Editing a nanobody against ApaG

The starting design is a nanobody whose three CDR loops rest against the strands and neighboring loops of ApaG, a Co2+/Mg2+ efflux protein from Saccharibacter.

The target sequence, which may be one domain of the protein, is: MKAPPCYTATTHDVVVSVRTFWLEEHSTPEESQYAWLYHVVIDNGSSENLQLLSRSWTTLDANGQREDTQGLGVVGEQPFIAAKGQYQYTSGAELKTPTGFMKGLFHMIAPDSRQHFDITIPTVSLDSPHHGGLIH

The starting nanobody is: QVQLVETGGGLVQPGGSLRLSCTASGFSIRMREITWYRQAPGKQRELVAVIGAYDGRTNYTDSVRGRFTISRDNTKNMVYLQMNSLKPEDTAVYYCNVEGVKSWGQGTQVTVSS

The two are predicted to dock like this:
């Protein structure tokens, strides 16, 4: 049994951890549809309260196809993350290939100082048991 | 070809209901966050409702909360906005947007007037 992969990046005193989970039941390899869950943990190790304003993601599939996305907060929410606090969420990703990568940024503000920060989301490998196009 | 088509708008009296649809073609809406926006004449486009990529979480701007419901049907590649208790202030062109898709559809006009 294989533990789910976990990827981390630190920007200033903020640690972003991403854990990925292959979703066999949501994937349709014969239609080139490969799906994962990803769970994000944002540890605000700084002494400042932060607010998550927006996020951007880049995916790169095994064919070299790139997709860039941006979104307001998380499902339209712009949560406050207290100094020394934590925020978590789960979302999904889909690729047209059985493997690929995700990376991105969280755009945050420290409301008290009005300072803006770009917080690195680690590069995440999206892997499936269908690598090489063979399954079952 | 990537395309979004909004339908279901129209003229309705205050207190009425409409159901908007957004049909996606050329890509799958699965695992994508989806947002309805609206733009009234002379105003900037504003967020109305959002549905999350995976777990069906939703969020709404305060002026529509409790009156509008966003939903999705991934098997039909469609997104919906059920609009109840409509007010003249809801008059606008409504657009859907799908995460990762940069193009916009033509939108669908909703007009609420007596």

Residues are numbered sequentially along each chain, with no antibody numbering scheme. All the structures are computed, and every statement about binding is a prediction drawn from a modeled interface, with nothing measured.

In CDR1, the nanobody's Arg30, Arg32 and Glu33 form salt bridges with the target's Glu94, Glu67 and Arg55, respectively, while Met31 nestles between target His26 and the strand carrying Glu94. From CDR2, Tyr54 lies against target Leu37 and Ser91, and Val50, Arg57 and Asn59 gather around the target loop containing Val75. Glu99 of CDR3 makes another salt bridge to target Arg55.

The first candidate makes two CDR3 edits, G100N and K102R, and is predicted to bind more weakly. Asn100 hydrogen bonds to target Thr69, which the glycine only grazed. Arg102 finds no steady partner, and the nanobody's Met31 loses touch with target His26. The new hydrogen bond is evidently not enough, though neither edit can be blamed individually.

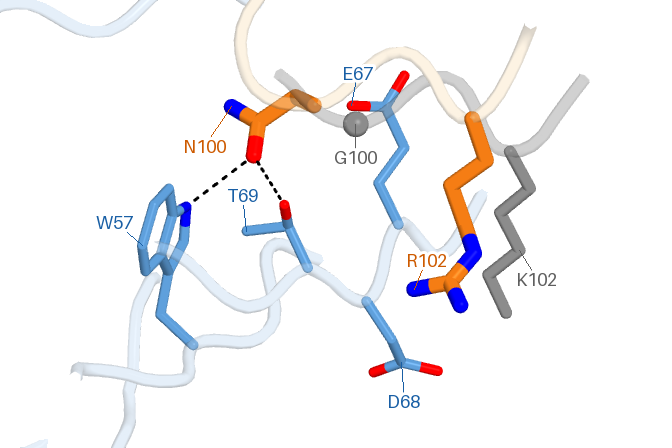
G100N and K102R near target Glu67, Asp68 and Thr69, with old side chains in gray, new ones in orange and target residues in blue. Throughout, dashed lines are the polar contacts of just the one model drawn; the description keeps to bonds found in a majority of the models.

M31N, in CDR1, is predicted to diminish binding sharply. The methionine fills a space lined by target His26, Ala35, Gly92, Ala93 and Glu94, and with asparagine the model cannot place the nanobody reliably. With these neighbors around it, a shorter, polar side chain may be unable to replace that packing.

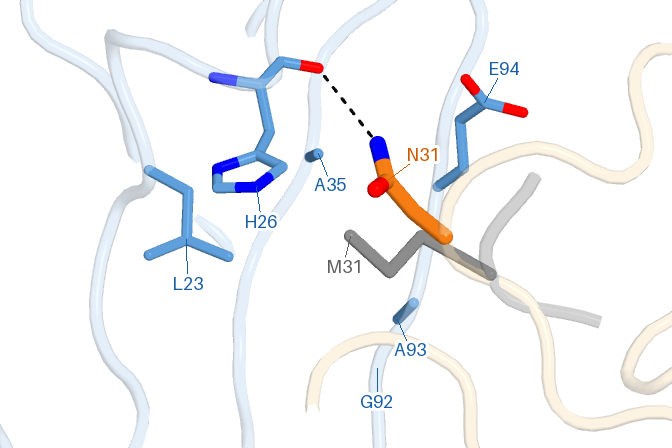
M31N among target His26, Ala35, Gly92, Ala93 and Glu94.

The CDR2 edit V50W is predicted to bind more tightly, making this the best design so far. Valine touches only target Val75, whereas tryptophan covers Gly76 too. Glycine leaves the backbone exposed, which plausibly suits a broad, flat ring. Elsewhere, framework Tyr37 gains packing and a backbone hydrogen bond with target Leu72, and the nanobody's Glu33 moves its hydrogen bond from target Val75 to Ser91. The design ranks higher despite losing the salt bridge from its Glu99 to target Arg55.

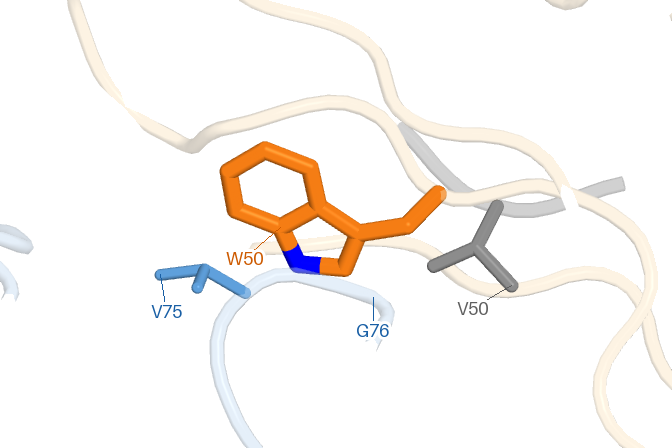
V50W beside target Val75 and Gly76.

G52S, also in CDR2, is predicted to be harmless, ranking about the same. Neither glycine nor serine makes steady contact with the target here, and the loss of the hydrogen bond from the nanobody's Glu33 to target Ser91 carries no clear cost. The edit is not kept.

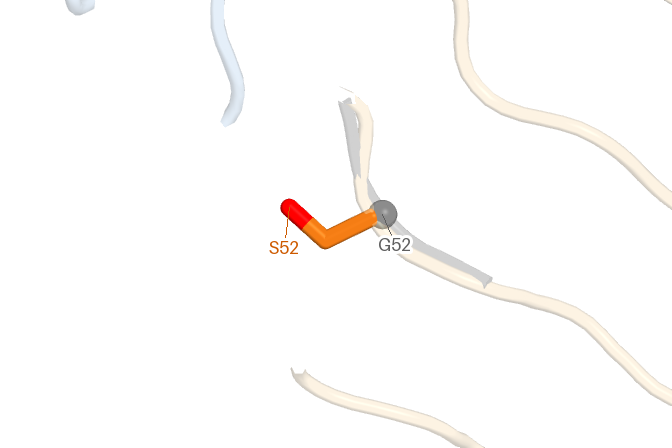
G52S, with no target residue close enough to be drawn.

With W50H, the candidate ranks far lower. Histidine still touches target Val75 and Gly76, and even adds a hydrogen bond to the Gly76 backbone. However, the nanobody's Arg57 and Asn59 lose their hydrogen bonds to the backbone of target Thr90 and Val75. The smaller, more polar ring probably supports this part of CDR2 less well than tryptophan.

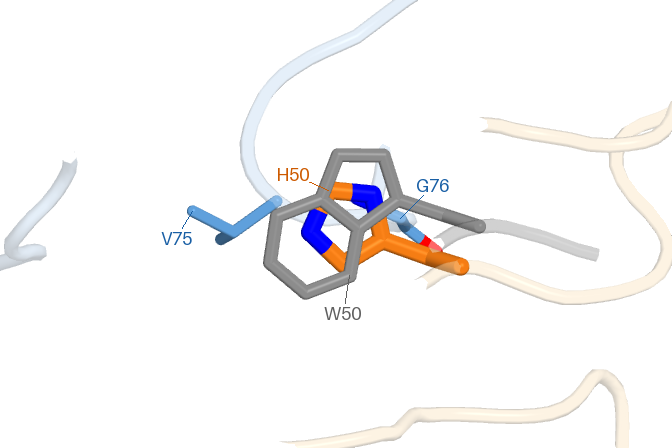
W50H against target Val75 and Gly76.

Combining R32P in CDR1 with N97Y and G100L in CDR3 is predicted to destabilize the complex greatly. Proline gives up the salt bridge to target Glu67, and Tyr97 only brushes target Arg55. Where Gly100 made a backbone hydrogen bond to target Thr69, leucine settles against Gly92, Ala93 and Glu94. The whole nanobody shifts, and its Arg30 loses its hold on target His26, Gln33 and Glu94. The leucine's new packing thus seems to come with a poorer fit overall.

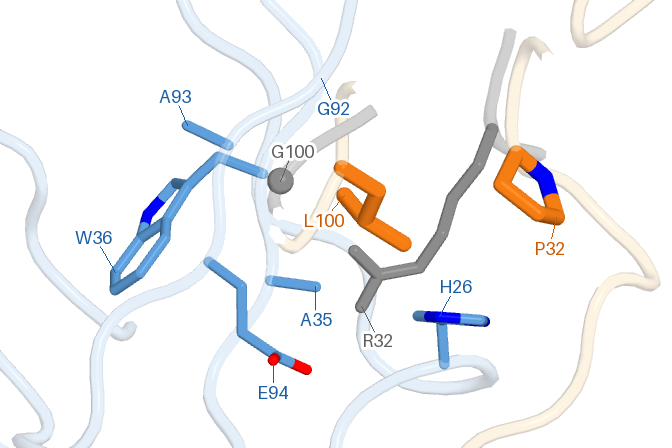
G100L and R32P near target His26, Ala35, Gly92 and Glu94, with the old binder laid onto the new pose.

A candidate carrying R30W, R32H and E33M is predicted to bind much more weakly. These edits replace three charged CDR1 residues, removing the groups that pair with target Glu94, Glu67 and Arg55. No dependable binding arrangement emerges. Losing so much charge complementarity at once is a likely cause, but the share of each edit is unknown.

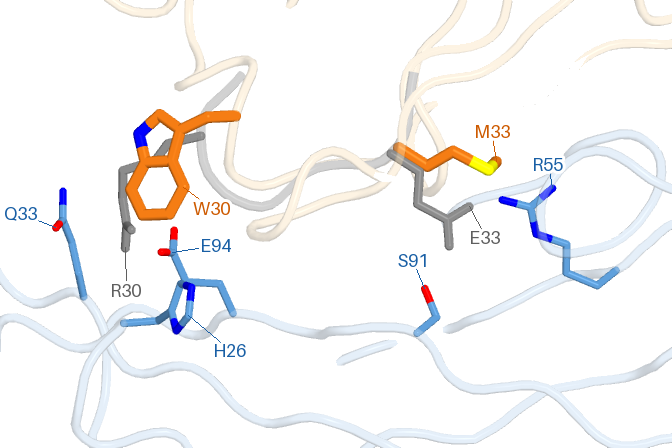
R30W and E33M near target Gln33, Arg55, Ser91 and Glu94, with the variant laid onto the earlier design's pose.

Pairing M31F with W50V ranks lower. Phenylalanine exchanges the methionine's contacts with target His26 and Glu94 for Leu23, Ala35, Gly92 and Ala93, and the pose shifts. Valine no longer reaches target Gly76, and the hydrogen bond from framework Tyr37 to target Leu72 disappears. Undoing the helpful tryptophan may account for the drop, so this says little about phenylalanine itself.

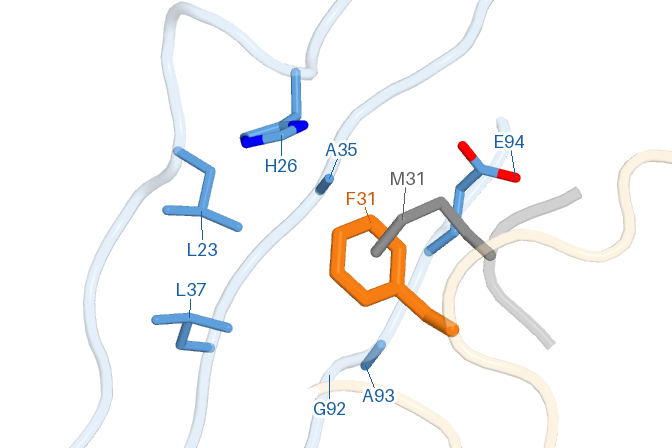
M31F among target Leu23, His26, Ala35, Gly92 and Glu94.

Together, E33T, W50L and K102R are predicted to be very harmful. Threonine cannot reproduce the salt bridge from Glu33 to target Arg55, and leucine offers less flat surface to target Val75 and Gly76. Arginine keeps the charge with which Lys102 pairs with target Asp68, but changes its shape. The model settles on no clear placement, so the new contacts cannot be judged.

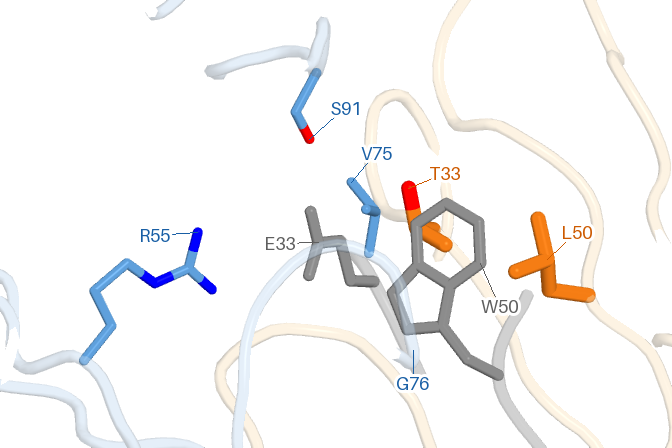
E33T and W50L near target Arg55, Val75, Gly76 and Ser91.

Y54F in CDR2 and V101I in CDR3 are predicted to boost binding, and both join Trp50 in the best design so far. Tyrosine lies against target Leu37, Ser91 and Gly92. Phenylalanine keeps Leu37 and Gly92, leaves Ser91, and reaches Leu23 and His26. Without the hydroxyl, the ring may sit more comfortably among the leucines. Position 101 has no steady target contact before or after, although an indirect contribution from isoleucine remains possible.

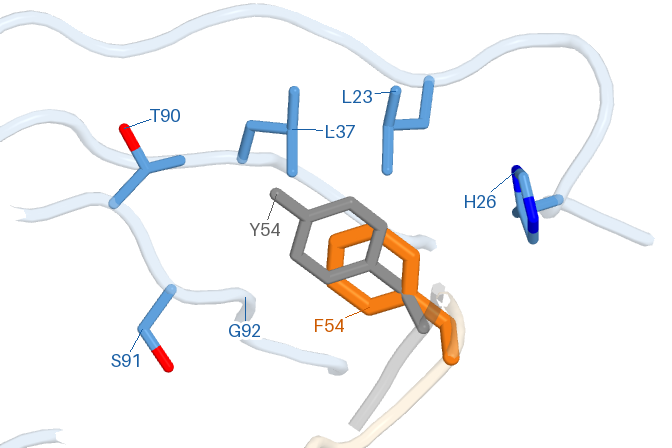
Y54F beside target Leu23, His26, Leu37, Ser91 and Gly92.

The candidate with R32Y and K102H ranks much lower. It gives up salt bridges to target Glu67 and Asp68, which are adjacent on one strand. Tyr32 only skims target Glu94, while His102 rests against target Asp68 and Thr69 and hydrogen bonds to the Asp68 backbone. Framework Tyr37 also loses its hydrogen bond to target Leu72. Removing both positive charges from this acidic stretch may cost more than the histidine's contacts repay.

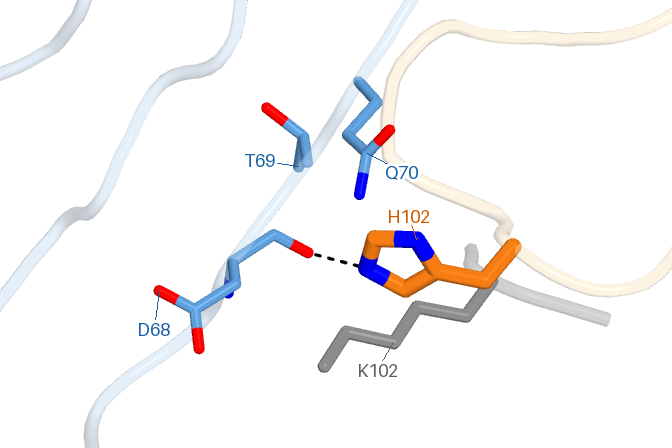
K102H next to target Asp68, Thr69 and Gln70.

On its own, R30Y is predicted to diminish binding. In the best design so far, Arg30 makes only glancing contact with target Gln33, and tyrosine is similarly loose near His26 and Glu94. The salt bridge from the nanobody's Glu33 to target Arg55 is lost, but the contacts at position 30 do not explain the result.

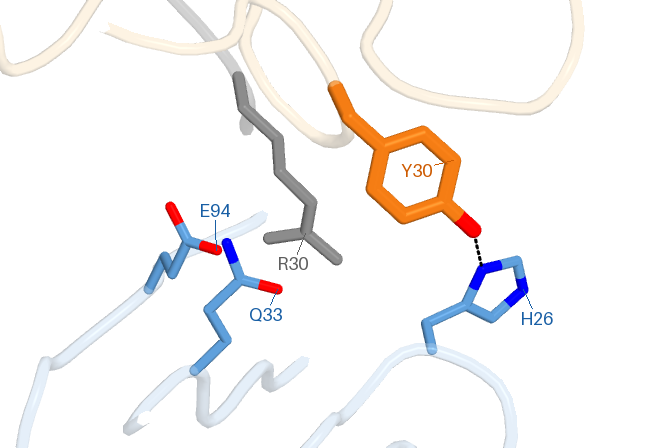
R30Y near target His26, Gln33 and Glu94.

F54Y with G100T is predicted to bind more weakly. Of the phenylalanine's partners, target Leu23, His26, Leu37 and Gly92, tyrosine retains only Leu37. Thr100 leans on target Thr69 but lacks the backbone hydrogen bond that glycine made there. The result fits a preference for phenylalanine at 54, though either edit could be responsible.

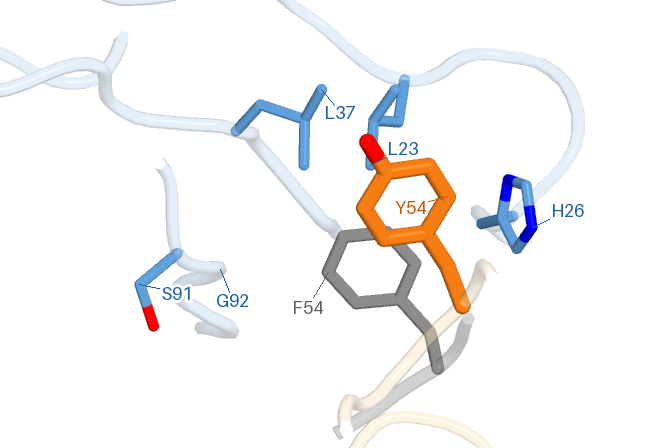
F54Y among target Leu23, His26, Leu37 and Gly92.

The combination of R32N, N59M and G100R is predicted to destabilize the complex severely. Asn32 lacks the charge that paired with target Glu67, and the Met59 side chain cannot hydrogen bond to the target Val75 backbone as asparagine could. Arg100 puts a long, charged side chain where glycine sat close to target Thr69. The nanobody's position becomes too uncertain to tell which change matters most.

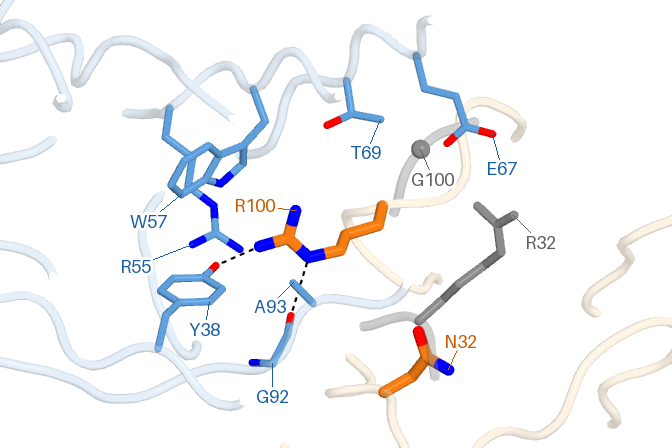
G100R and R32N near target Arg55, Trp57, Glu67 and Thr69.

Three CDR1 edits, F27K, M31N and R32N, are predicted to stabilize the complex, and all enter the best design so far. Phe27 had no steady partner, but lysine forms a salt bridge with target Glu94. Met31 simply lay against that glutamate, whereas Asn31 also hydrogen bonds to it and to the target His26 backbone. Asn32 lets go of target Glu67. Meanwhile, the nanobody's Arg30 gains a hydrogen bond to target Thr28, and its Glu99 takes over from Glu33 as the partner of target Arg55.

M31N was predicted to be very harmful alone in the starting design, so its value appears to depend on its surroundings. Here it may work as part of a polar network around target Glu94, but no single edit can take the credit.

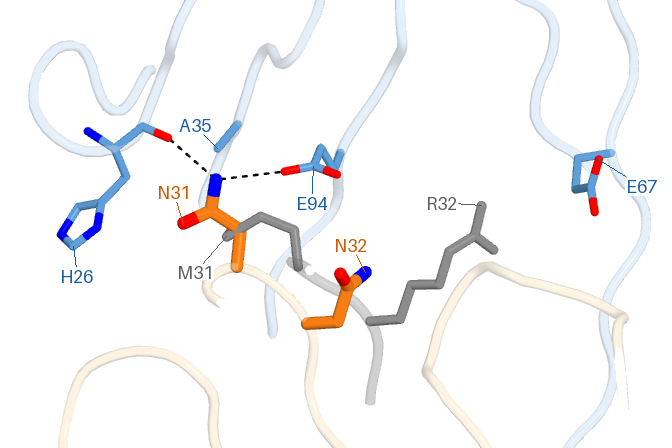
M31N and R32N near target His26, Ala35, Glu67 and Glu94.

K27S and F54D together rank far lower. Serine loses the salt bridge to target Glu94, and aspartate keeps none of the ring's contacts with target Leu23, His26 and Leu37. Neither new residue engages the target steadily, and the pose shifts. A short, charged side chain is a poor chemical match for those leucines, though the lost lysine may matter just as much.

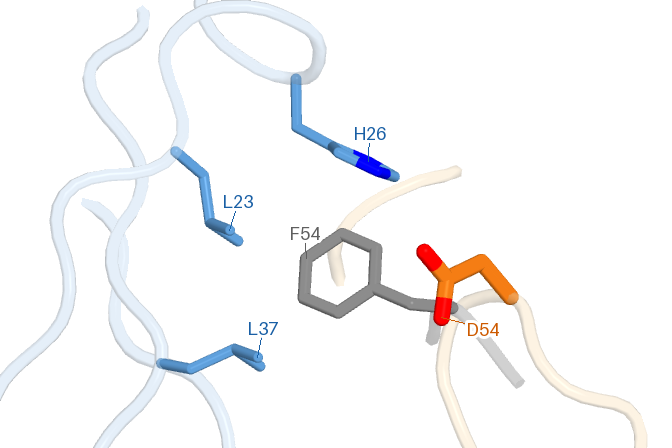
F54D beside target Leu23, His26 and Leu37.

W50V with K102D is predicted to bind far more weakly. Valine removes the broad cover over target Val75 and Gly76. Lys102 only hovers near target Glu67, Asp68 and Thr69, but aspartate would bring a negative charge close to those two acids. The model finds no convincing placement, and lost packing and repulsion are both plausible causes.

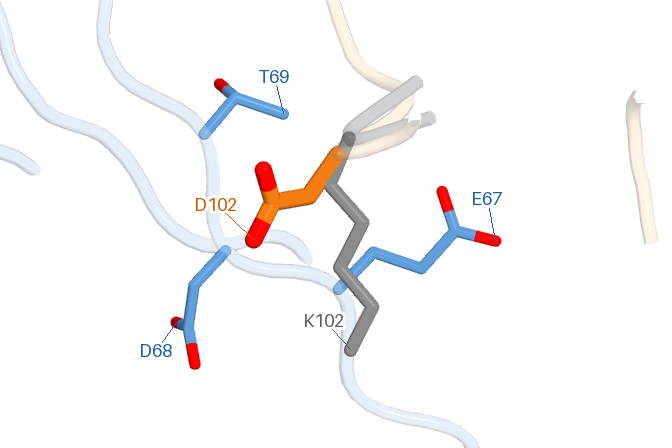
K102D near target Glu67, Asp68 and Thr69.

The best design overall carries F27K, M31N, R32N, V50W, Y54F and V101I. It ranks far higher than the start, and its interface is predicted with confidence.

Its sequence is: QVQLVETGGGLVQPGGSLRLSCTASGKSIRNNEITWYRQAPGKQRELVAWIGAFDGRTNYTDSVRGRFTISRDNTKNMVYLQMNSLKPEDTAVYYCNVEGIKSWGQGTQVTVSS

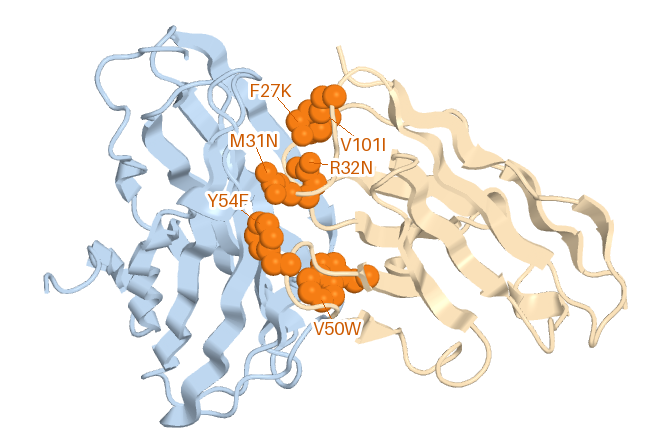
The whole final complex, with the target in pale blue, the nanobody in pale orange and side chains that differ from the start as orange spheres.

Against this target, the predictions favor two aromatic contacts from CDR2. The clearest is tryptophan at nanobody position 50, spread over target Val75 and Gly76, where valine and histidine both rank lower. The other, supported only by paired edits, is phenylalanine at 54 against target Leu23, His26 and Leu37. Around these, the nanobody's Tyr37, Arg57 and Asn59 hydrogen bond to the target backbone at Leu72, Thr90 and Val75, and framework Leu47 adds packing near Leu72.

In CDR1, the predictions favor a polar set taken together: Lys27 and Asn31 engaging target Glu94, accompanied by Asn32, with Arg30 reaching target Thr28 and Gln33. The nanobody's Glu33 hydrogen bonds to target Ser91 and Gly92, and its Glu99 supplies the negative charge for target Arg55.

The predictions argue against a smaller side chain at 50, tyrosine at 30, and asparagine at 31 as a lone edit to the starting design. They also suggest avoiding acids at 54 and 102 and keeping Glu33, Gly100 and Lys102, although those positions were only ever changed alongside others.